User: The target is a DUF732 domain-containing protein from Nocardiopsaceae.

Target sequence: MRALTATLAALALTAATACGNSGPDLPEHEQAFLDALYEDAKQAGSGIHGLGDQDNLDLGYAVCEDLADGMAPTDVVASLQPAGEETPISKVASSLVGHADVYLCDTDE

Starting nanobody, numbered sequentially along the chain: QVQLVESGGALVQPGGSLRLSCAASGFAVRDGRMRWYRQAPGKEREWVAGMDSRFDIISYEDSVKGRFTISRDDARNTVYLQMNSLKPEDTAVYYCNVRLGGSYWGQGTQVTVSS

Here is the predicted structure of the unmutated complex.
């Protein structure tokens, strides 16, 4: 019976658990924000991914600054929606504020 | 040193117009997230209008849409709020604000809409 080689695979699996953040260039909370935003943008028909990841993160952190200044969340959403014209940002403004609050505003990074 | 100085507040009749100015020093207004707020007596300060030049966003609180216009003059380093069709409910101290890694405020200018 040659069933004794399985022990080496178990150690390799624990060492090869791609722990955490070694894959993407971004912290996990920033990647989670972008993933949630882009998923909602797909449903809303928004091209917000075209701004690029860093600009979308900067926009999310700008939301955090507004909330920290005591701006009501509904006013933060309105501040992302220009009068008379839909934009990639305005189409997902509510989602952007909500996801920033969940993923970006409670961290030091 | 960042400094914001508002001017142009006055007493006007309902239906009148005013233009407020926010003269900035210590930074270029094209680089900041510029905002107008207002505070009526006994109320909390509320956002009125914003200008974010990085993303080309100009936005307004619902009650002022179509009546107020925010604009910028980079040569004068000044942000404006054109206020048309003024109502008694627009009576407040108006503040200019900028976000530049921190929040900076002017001293405010009084707007009073009354017959």
């Amino acid at each position: 019976m040659r069933a004794l080689t399985a022990t080496l695979a178990a150690l390799a699996l624990t060492a090869a658990t791609a722990c955490g953040n070694s894959g993407p260039d971004l912290p996990e909370h920033e990647q989670a924000f972008l993933d949630a935003l882009y998923e909602d943008a797909k449903q809303a028909g928004s091209g917000i991914h075209g701004l690029g990841d860093q600009d979308n993160l900067d926009l999310g952190y700008a939301v955090c600054e507004d909330l920290a200044d005591g701006m009501a969340p509904t006013d933060v959403v309105a501040s992302l929606q220009p009068a008379g014209e839909e934009t990639p940002i305005s189409k997902v403004a509510s989602s952007l504020v909500g996801h920033a609050d969940v993923y970006l505003c409670d961290t030091d990074e | 040193q960042v400094q914001l100085v508002e001017s142009g507040g006055a007493l006007v009749q309902p239906g009148g117009s005013l233009r407020l100015s926010c003269a900035a020093s210590g930074f270029a207004v094209r680089d900041g997230r510029m905002r107008w707020y207002r505070q009526a007596p006994g109320k909390e300060r509320e956002w009125v209008a914003g200008m974010d030049s990085r993303f080309d966003i100009i936005s307004y609180e619902d009650s002022v849409k179509g009546r107020f216009t925010i604009s910028r003059d980079d040569a004068r380093n000044t942000v404006y709020l054109q206020m048309n069709s003024l109502k008694p409910e627009d009576t407040a101290v108006y503040y200019c604000n900028v976000r530049l890694g921190g929040s900076y405020w002017g001293q405010g200018t009084q707007v009073t809409v009354s017959s």

Expert: Every structure and binding effect here is predicted, and none is measured.

User: The binder's Arg33, in CDR1, rests against target Ala62 and forms salt bridges with Glu65 and Asp66. What does mutating Arg33 to Lys do to binding?

Expert: Predicted binding becomes weaker, and no reliable pose emerges. Lysine keeps the charge, so arginine's reach and broad, forked tip probably matter for engaging both acids.

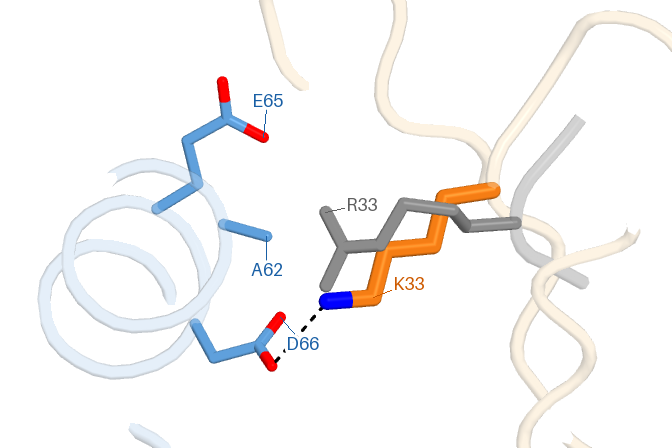
Arg33 to Lys beside target Ala62, Glu65 and Asp66, with the old side chain gray, the new one orange and the target blue. Here and below, any dashes link polar atoms that lie close in one sampled model; some don't hold up in repeat predictions, and the text doesn't count them.

User: In CDR2, Ile57 grazes the target around Leu80 and Ile89, Ile58 brushes Pro82 and Ala83, and Ser59 hydrogen-bonds to the Ser79 backbone. Do Ile57 to Tyr, Ile58 to Arg and Ser59 to Leu together make the binder less effective?

Expert: Yes, far less effective in the prediction, with no dependable pose. Leucine lacks serine's hydroxyl and the larger residues may crowd the site, but their effects cannot be separated.

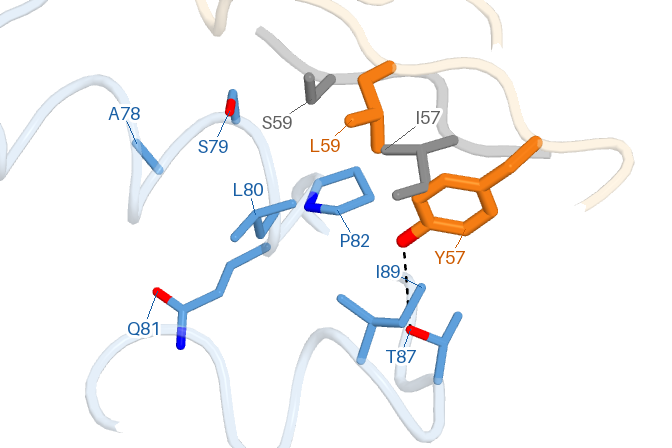
Ser59 to Leu and Ile57 to Tyr near target Ser79, Leu80 and Ile89.

User: The binder's Arg35 pairs with target Asp66, and its Phe55 lies against target Leu51, Asp55, Leu59 and Ile89. Do Arg35 to Lys, Phe55 to Tyr and Ile58 to Val loosen its hold?

Expert: No, the predicted hold is about the same, so the template stays. Lys35 keeps the salt bridge and adds target Met71, while Val58 remains peripheral. Tyr55 trades target Leu51 for a hydrogen bond to the Asp55 backbone, and binder Arg54 loses its bridge to that aspartate. Gains and losses may cancel.

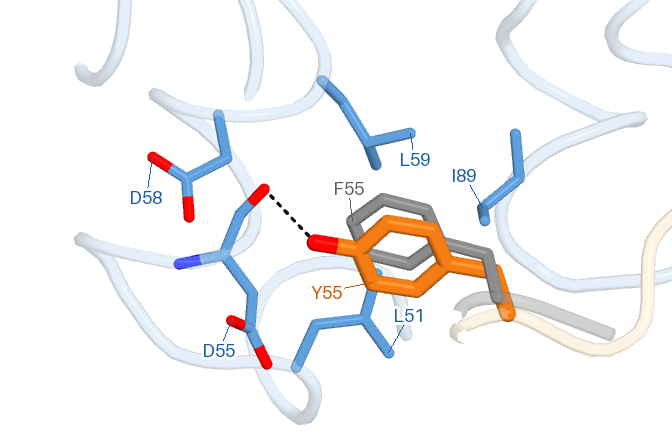
Phe55 to Tyr among target Leu51, Asp55, Leu59 and Ile89.

User: Arg54, in CDR2, forms salt bridges with target Asp55 and Asp58. Should I expect Arg54 to Gln, with Arg33 to Lys and Ile57 to Tyr, to leave binding intact?

Expert: Expect a large change for the worse, with no convincing pose. Lys33 is already unfavorable alone, and losing the charge at 54 may compound that.

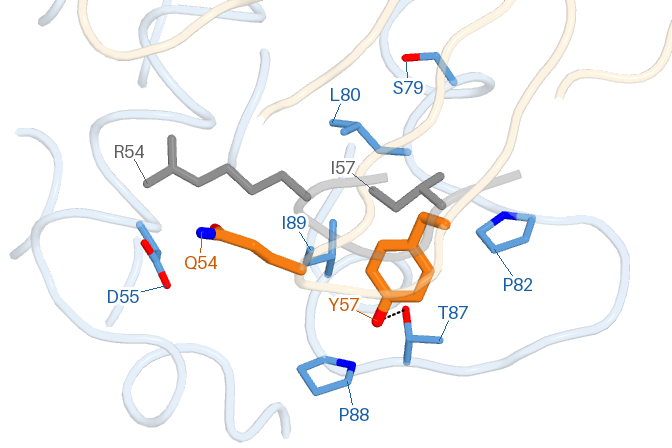
Ile57 to Tyr and Arg54 to Gln near target Asp55, Leu80 and Ile89.

User: Would Arg54 to Lys, facing those same aspartates, make a stronger or weaker candidate?

Expert: Neither; it is predicted to be about equivalent, and is not kept. Lys54 preserves both salt bridges, and binder Arg99 gains one with target Asp66. Either positive side chain seems to serve here.

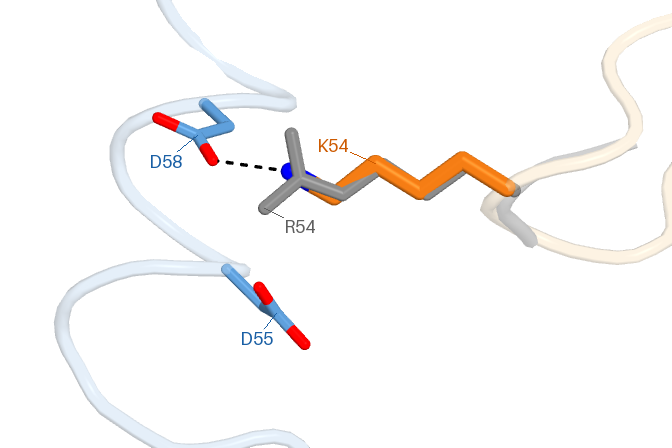
Arg54 to Lys facing target Asp55 and Asp58.

User: Ser103, in CDR3, only skims target Asp69. Does Ser103 to Tyr, with Arg54 to His and Ile58 to Val, disrupt association?

Expert: Yes, predicted association is severely disrupted, and the pose is uncertain. Mostly neutral histidine may pair poorly with the aspartates, and tyrosine may be too bulky, but neither is isolated.

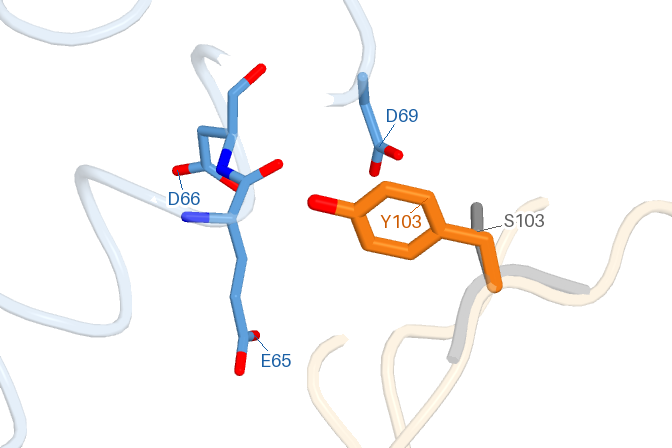
Ser103 to Tyr, overlaid on the template's pose, near target Glu65, Asp66 and Asp69.

User: Arg99, in CDR3, forms salt bridges with target Glu65 and Asp69. What follows from Arg99 to Pro, Arg54 to His and Ile57 to Leu?

Expert: Modelled binding becomes weaker, with no settled pose. The set strips positive charge from an acidic interface, and proline may also distort CDR3.

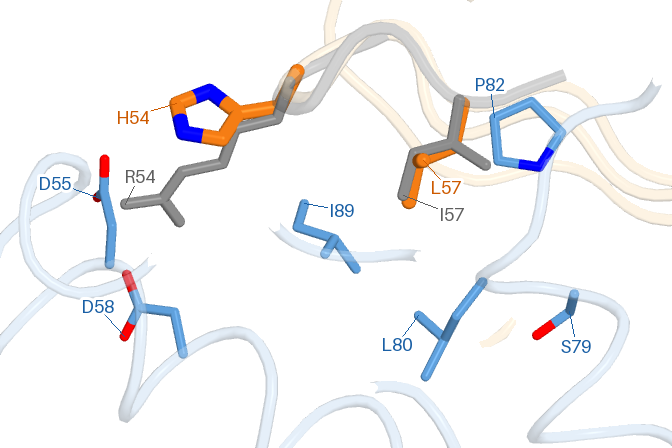
Ile57 to Leu and Arg54 to His near target Asp55, Asp58, Leu80 and Ile89.

User: Does Ser59 to Thr, at the hydrogen bond to target Ser79, make the binder less effective?

Expert: Yes, it is predicted to be less effective. Yet Thr59 keeps that bond and adds target Leu80, Gln81 and Pro82, while binder Lys65 reaches Ala83. The contacts do not explain the loss; perhaps the extra methyl fits awkwardly.

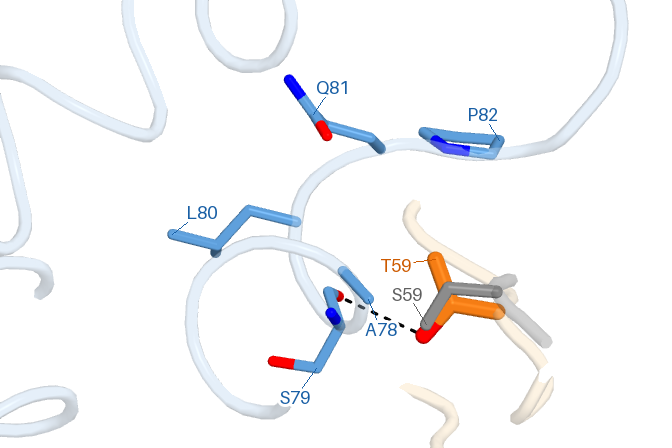
Ser59 to Thr beside target Ser79, Leu80, Gln81 and Pro82.

User: Does Arg33 to Glu, at the bridges to target Glu65 and Asp66, reduce the hold?

Expert: Yes, the predicted hold drops sharply, and no trustworthy pose remains. A negative side chain facing two acids probably turns attraction into repulsion.

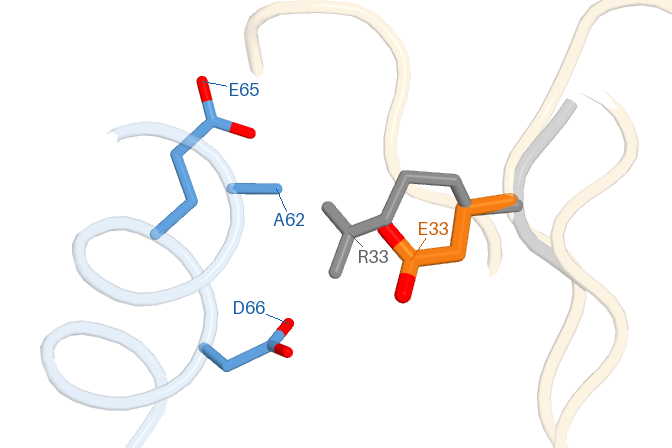
Arg33 to Glu near target Ala62, Glu65 and Asp66.

User: Would Arg33 to Leu, Phe55 to Pro and Ile58 to Leu leave binding intact? They alter the residues at those acids, the hydrophobic patch and the interface edge, respectively.

Expert: They change predicted binding greatly for the worse, leaving no clear pose. Losing both the charge and the aromatic ring is a plausible cause, though the blame cannot be divided.

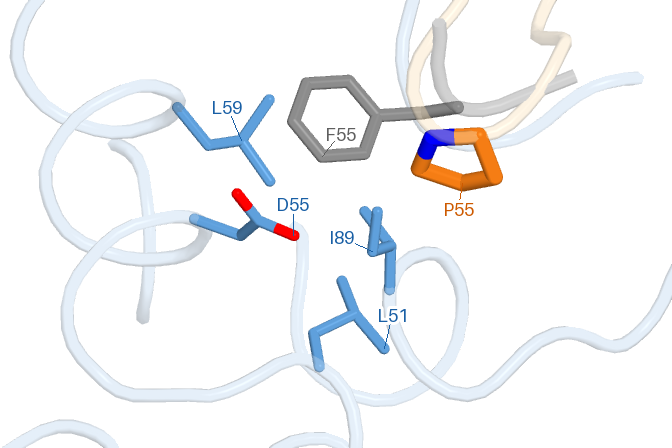
Phe55 to Pro near target Leu51, Asp55, Leu59 and Ile89.

User: Would Arg99 to Asn, at the bridges to target Glu65 and Asp69, be stronger or weaker?

Expert: Neither, by prediction, so the template stands. Asn99 touches only Glu65 and makes no salt bridge, which suggests arginine's bridges bring little net benefit here.

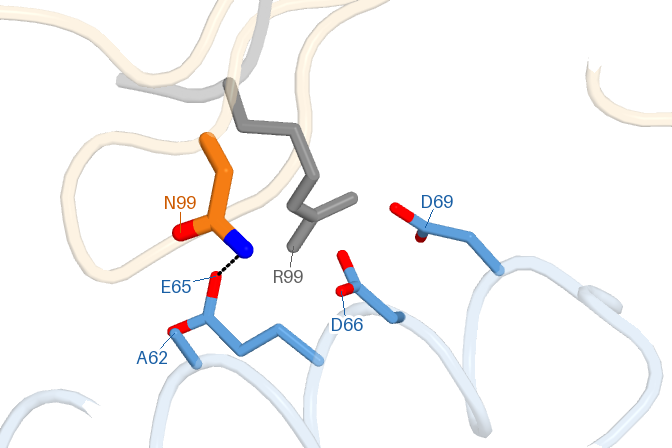
Arg99 to Asn near target Glu65, Asp66 and Asp69.

User: Does Arg54 to Gln alone, opposite target Asp55 and Asp58, disrupt association?

Expert: Yes, modelled association weakens. Gln54 loses both bridges and scarcely reaches Asp58. Since lysine is tolerated, positive charge is probably what this position needs.

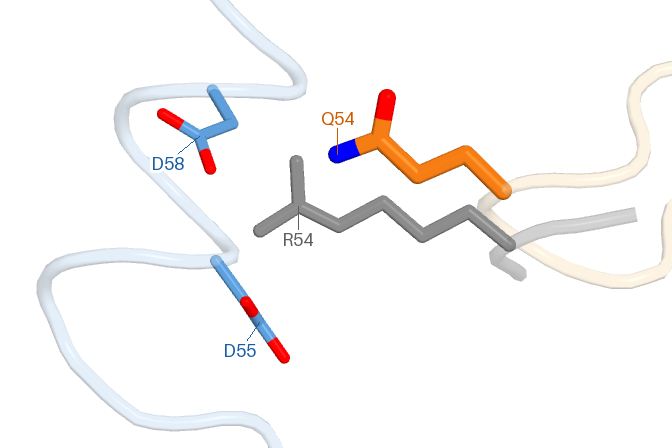
Arg54 to Gln near target Asp55 and Asp58.

User: What is the consequence of Ile58 to Pro, given its light contact with target Pro82 and Ala83?

Expert: Predicted binding becomes much weaker, with no reliable pose. Such faint contacts cannot explain that. Proline may instead deform the binder strand carrying Ile57 and Ser59.

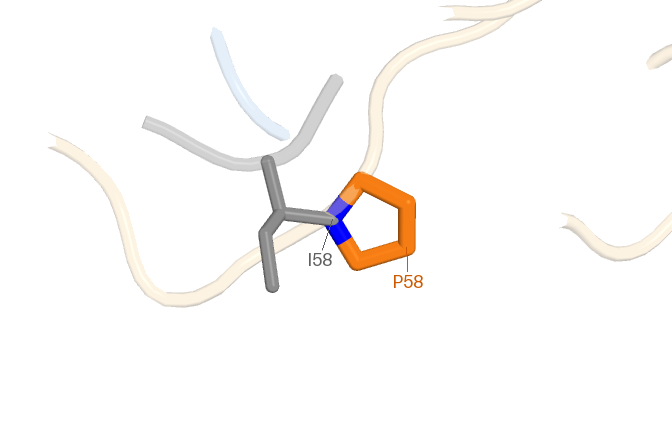
Ile58 to Pro, with no target residue close enough to draw.

User: Does Arg99 to Lys, again facing target Glu65 and Asp69, make the binder less effective?

Expert: No, it is predicted to be more effective, and this candidate becomes the template. Lys99 bridges target Asp66 and Asp69 while resting on Glu65, and binder Trp105 settles against Asp69. Lysine's compact tip may fit this acidic cluster better than arginine's, while supplying charge that asparagine lacks.

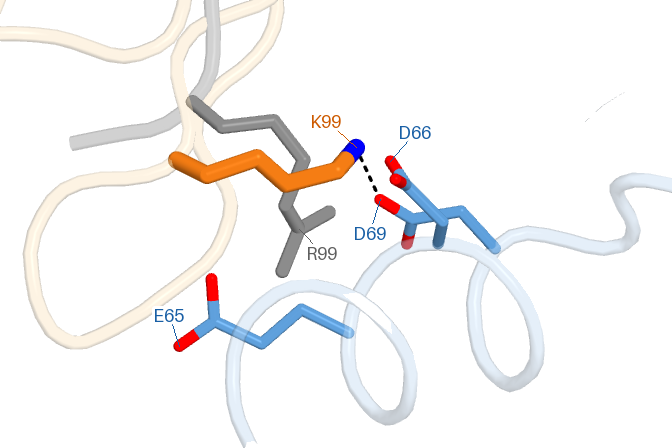
Arg99 to Lys among target Glu65, Asp66 and Asp69.

User: Val29, in CDR1, has no lasting target contact. Does Val29 to Ile reduce the hold?

Expert: No, the predicted hold is essentially unaffected, and the mutation is set aside. Ile29 also stays clear of the target, which likely explains this.

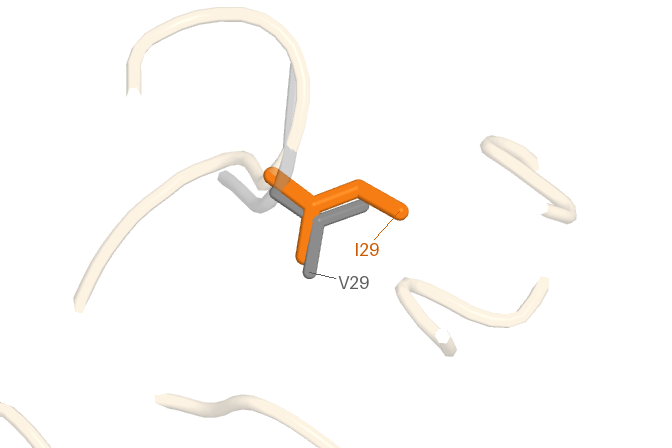
Val29 to Ile, with no target residue close enough to draw.

User: Asp52, in CDR2, also lacks steady contact. Should I expect Asp52 to Phe, with Val29 to Ile and Arg54 to Lys, to leave binding intact?

Expert: Expect a change for the better; all three enter the template. Phe52 lies against target Leu59 and Ala62, Lys54 keeps both bridges, and Ile29 remains out of contact. Binder Lys99 does lose target Asp66, and Ser103 loses a hydrogen bond to Asp69. Replacing an acid with a ring that covers hydrophobic surface could explain the gain, but Phe52 is never tried alone, so the credit belongs to the set.

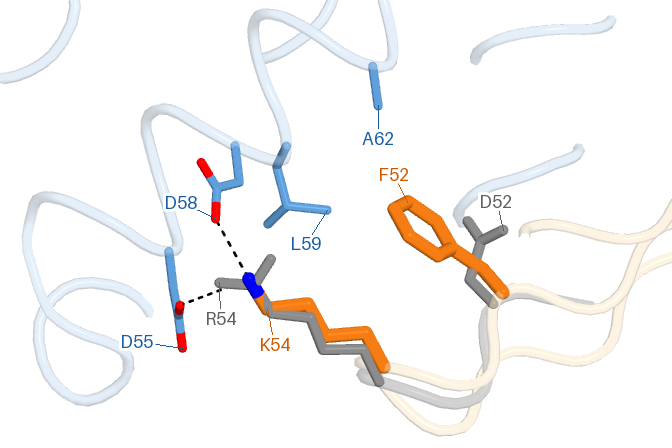
Arg54 to Lys and Asp52 to Phe beside target Asp55, Asp58, Leu59 and Ala62.

User: The binder's Ile57 now sits against target Leu80 and Ile89. Would Ile57 to Val, with Arg33 to Tyr and Phe55 to Tyr, be stronger or weaker?

Expert: Much weaker, the prediction suggests, with no credible pose. Tyr55 is tolerated in an earlier combination, so losing Arg33's salt bridges is a likelier cause, though the shorter Val57 may contribute.

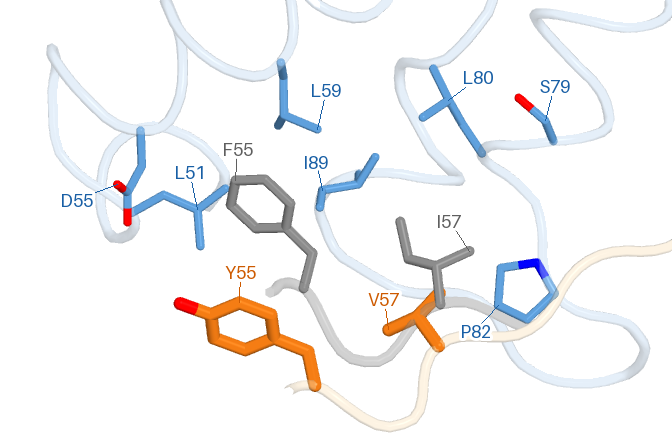
Phe55 to Tyr and Ile57 to Val, overlaid on the template's pose, near target Leu59, Leu80 and Ile89.

User: Arg35, in CDR1, now bridges target Asp66 and Asp69. Does Arg35 to Ser disrupt association?

Expert: No, predicted association improves, making this the template. Ser35 has no steady target contact, but binder Lys99 regains its bridge to Asp66 and Ser103 its hydrogen bond to Asp69. Arg35 may have been competing with them for the same acids.

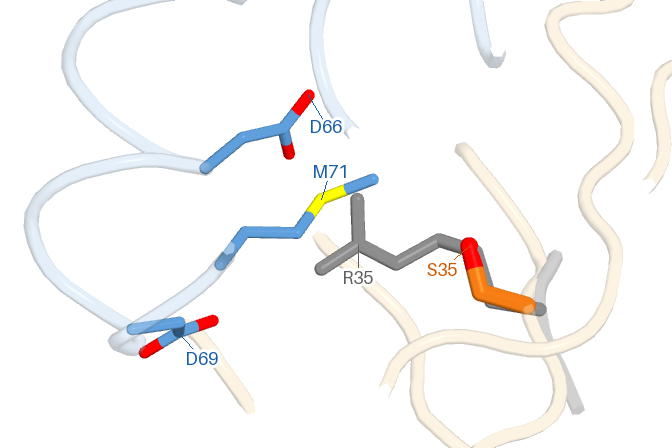
Arg35 to Ser near target Asp66, Asp69 and Met71.

User: What does Phe55 to Asp do, where the ring covers target Leu51, Asp55, Leu59 and Ile89?

Expert: Predicted binding becomes far weaker, and the pose is unresolved. Aspartate probably leaves the hydrophobic patch uncovered while repelling the target's own Asp55.

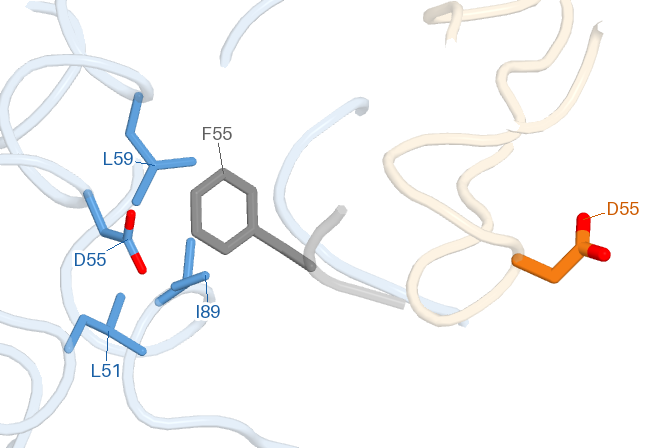
Phe55 to Asp, overlaid on the template's pose, near target Leu51, Asp55, Leu59 and Ile89.

User: Which candidate is best overall, and what does this target want?

Expert: The best carries Val29 to Ile, Arg35 to Ser, Asp52 to Phe, Arg54 to Lys and Arg99 to Lys. It is predicted to bind far better than the start, with a confidently modelled interface.

Final sequence: QVQLVESGGALVQPGGSLRLSCAASGFAIRDGRMSWYRQAPGKEREWVAGMFSKFDIISYEDSVKGRFTISRDDARNTVYLQMNSLKPEDTAVYYCNVKLGGSYWGQGTQVTVSS

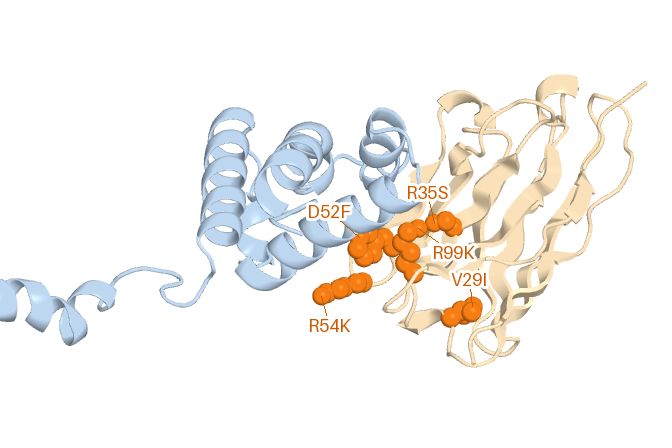
The final complex, with the target pale blue, the binder pale orange and mutated side chains as orange spheres.

The predictions favor well-placed positive charges on the binder: arginine at 33 for target Glu65 and Asp66, lysine or arginine at 54 for Asp55 and Asp58, and lysine at 99 for Asp66 and Asp69. A small serine at 35 appears to leave room for Lys99, supported by Ser103 and Trp105 at target Asp69.

They also favor hydrophobic cover. Binder Phe52, Phe55 and Ile57 span the target's Leu51, Leu59, Ala62, Leu80 and Ile89. Framework Tyr37 and Trp47, never varied here, meet target Met71, with Trp47 extending to Asp75, Ala78 and Ser79. Binder position 59 prefers serine for its bond to the Ser79 backbone.

The predictions argue against replacing Arg33, neutralizing 54, putting an acid at 33 or 55, placing proline at 58, or enlarging Ser59.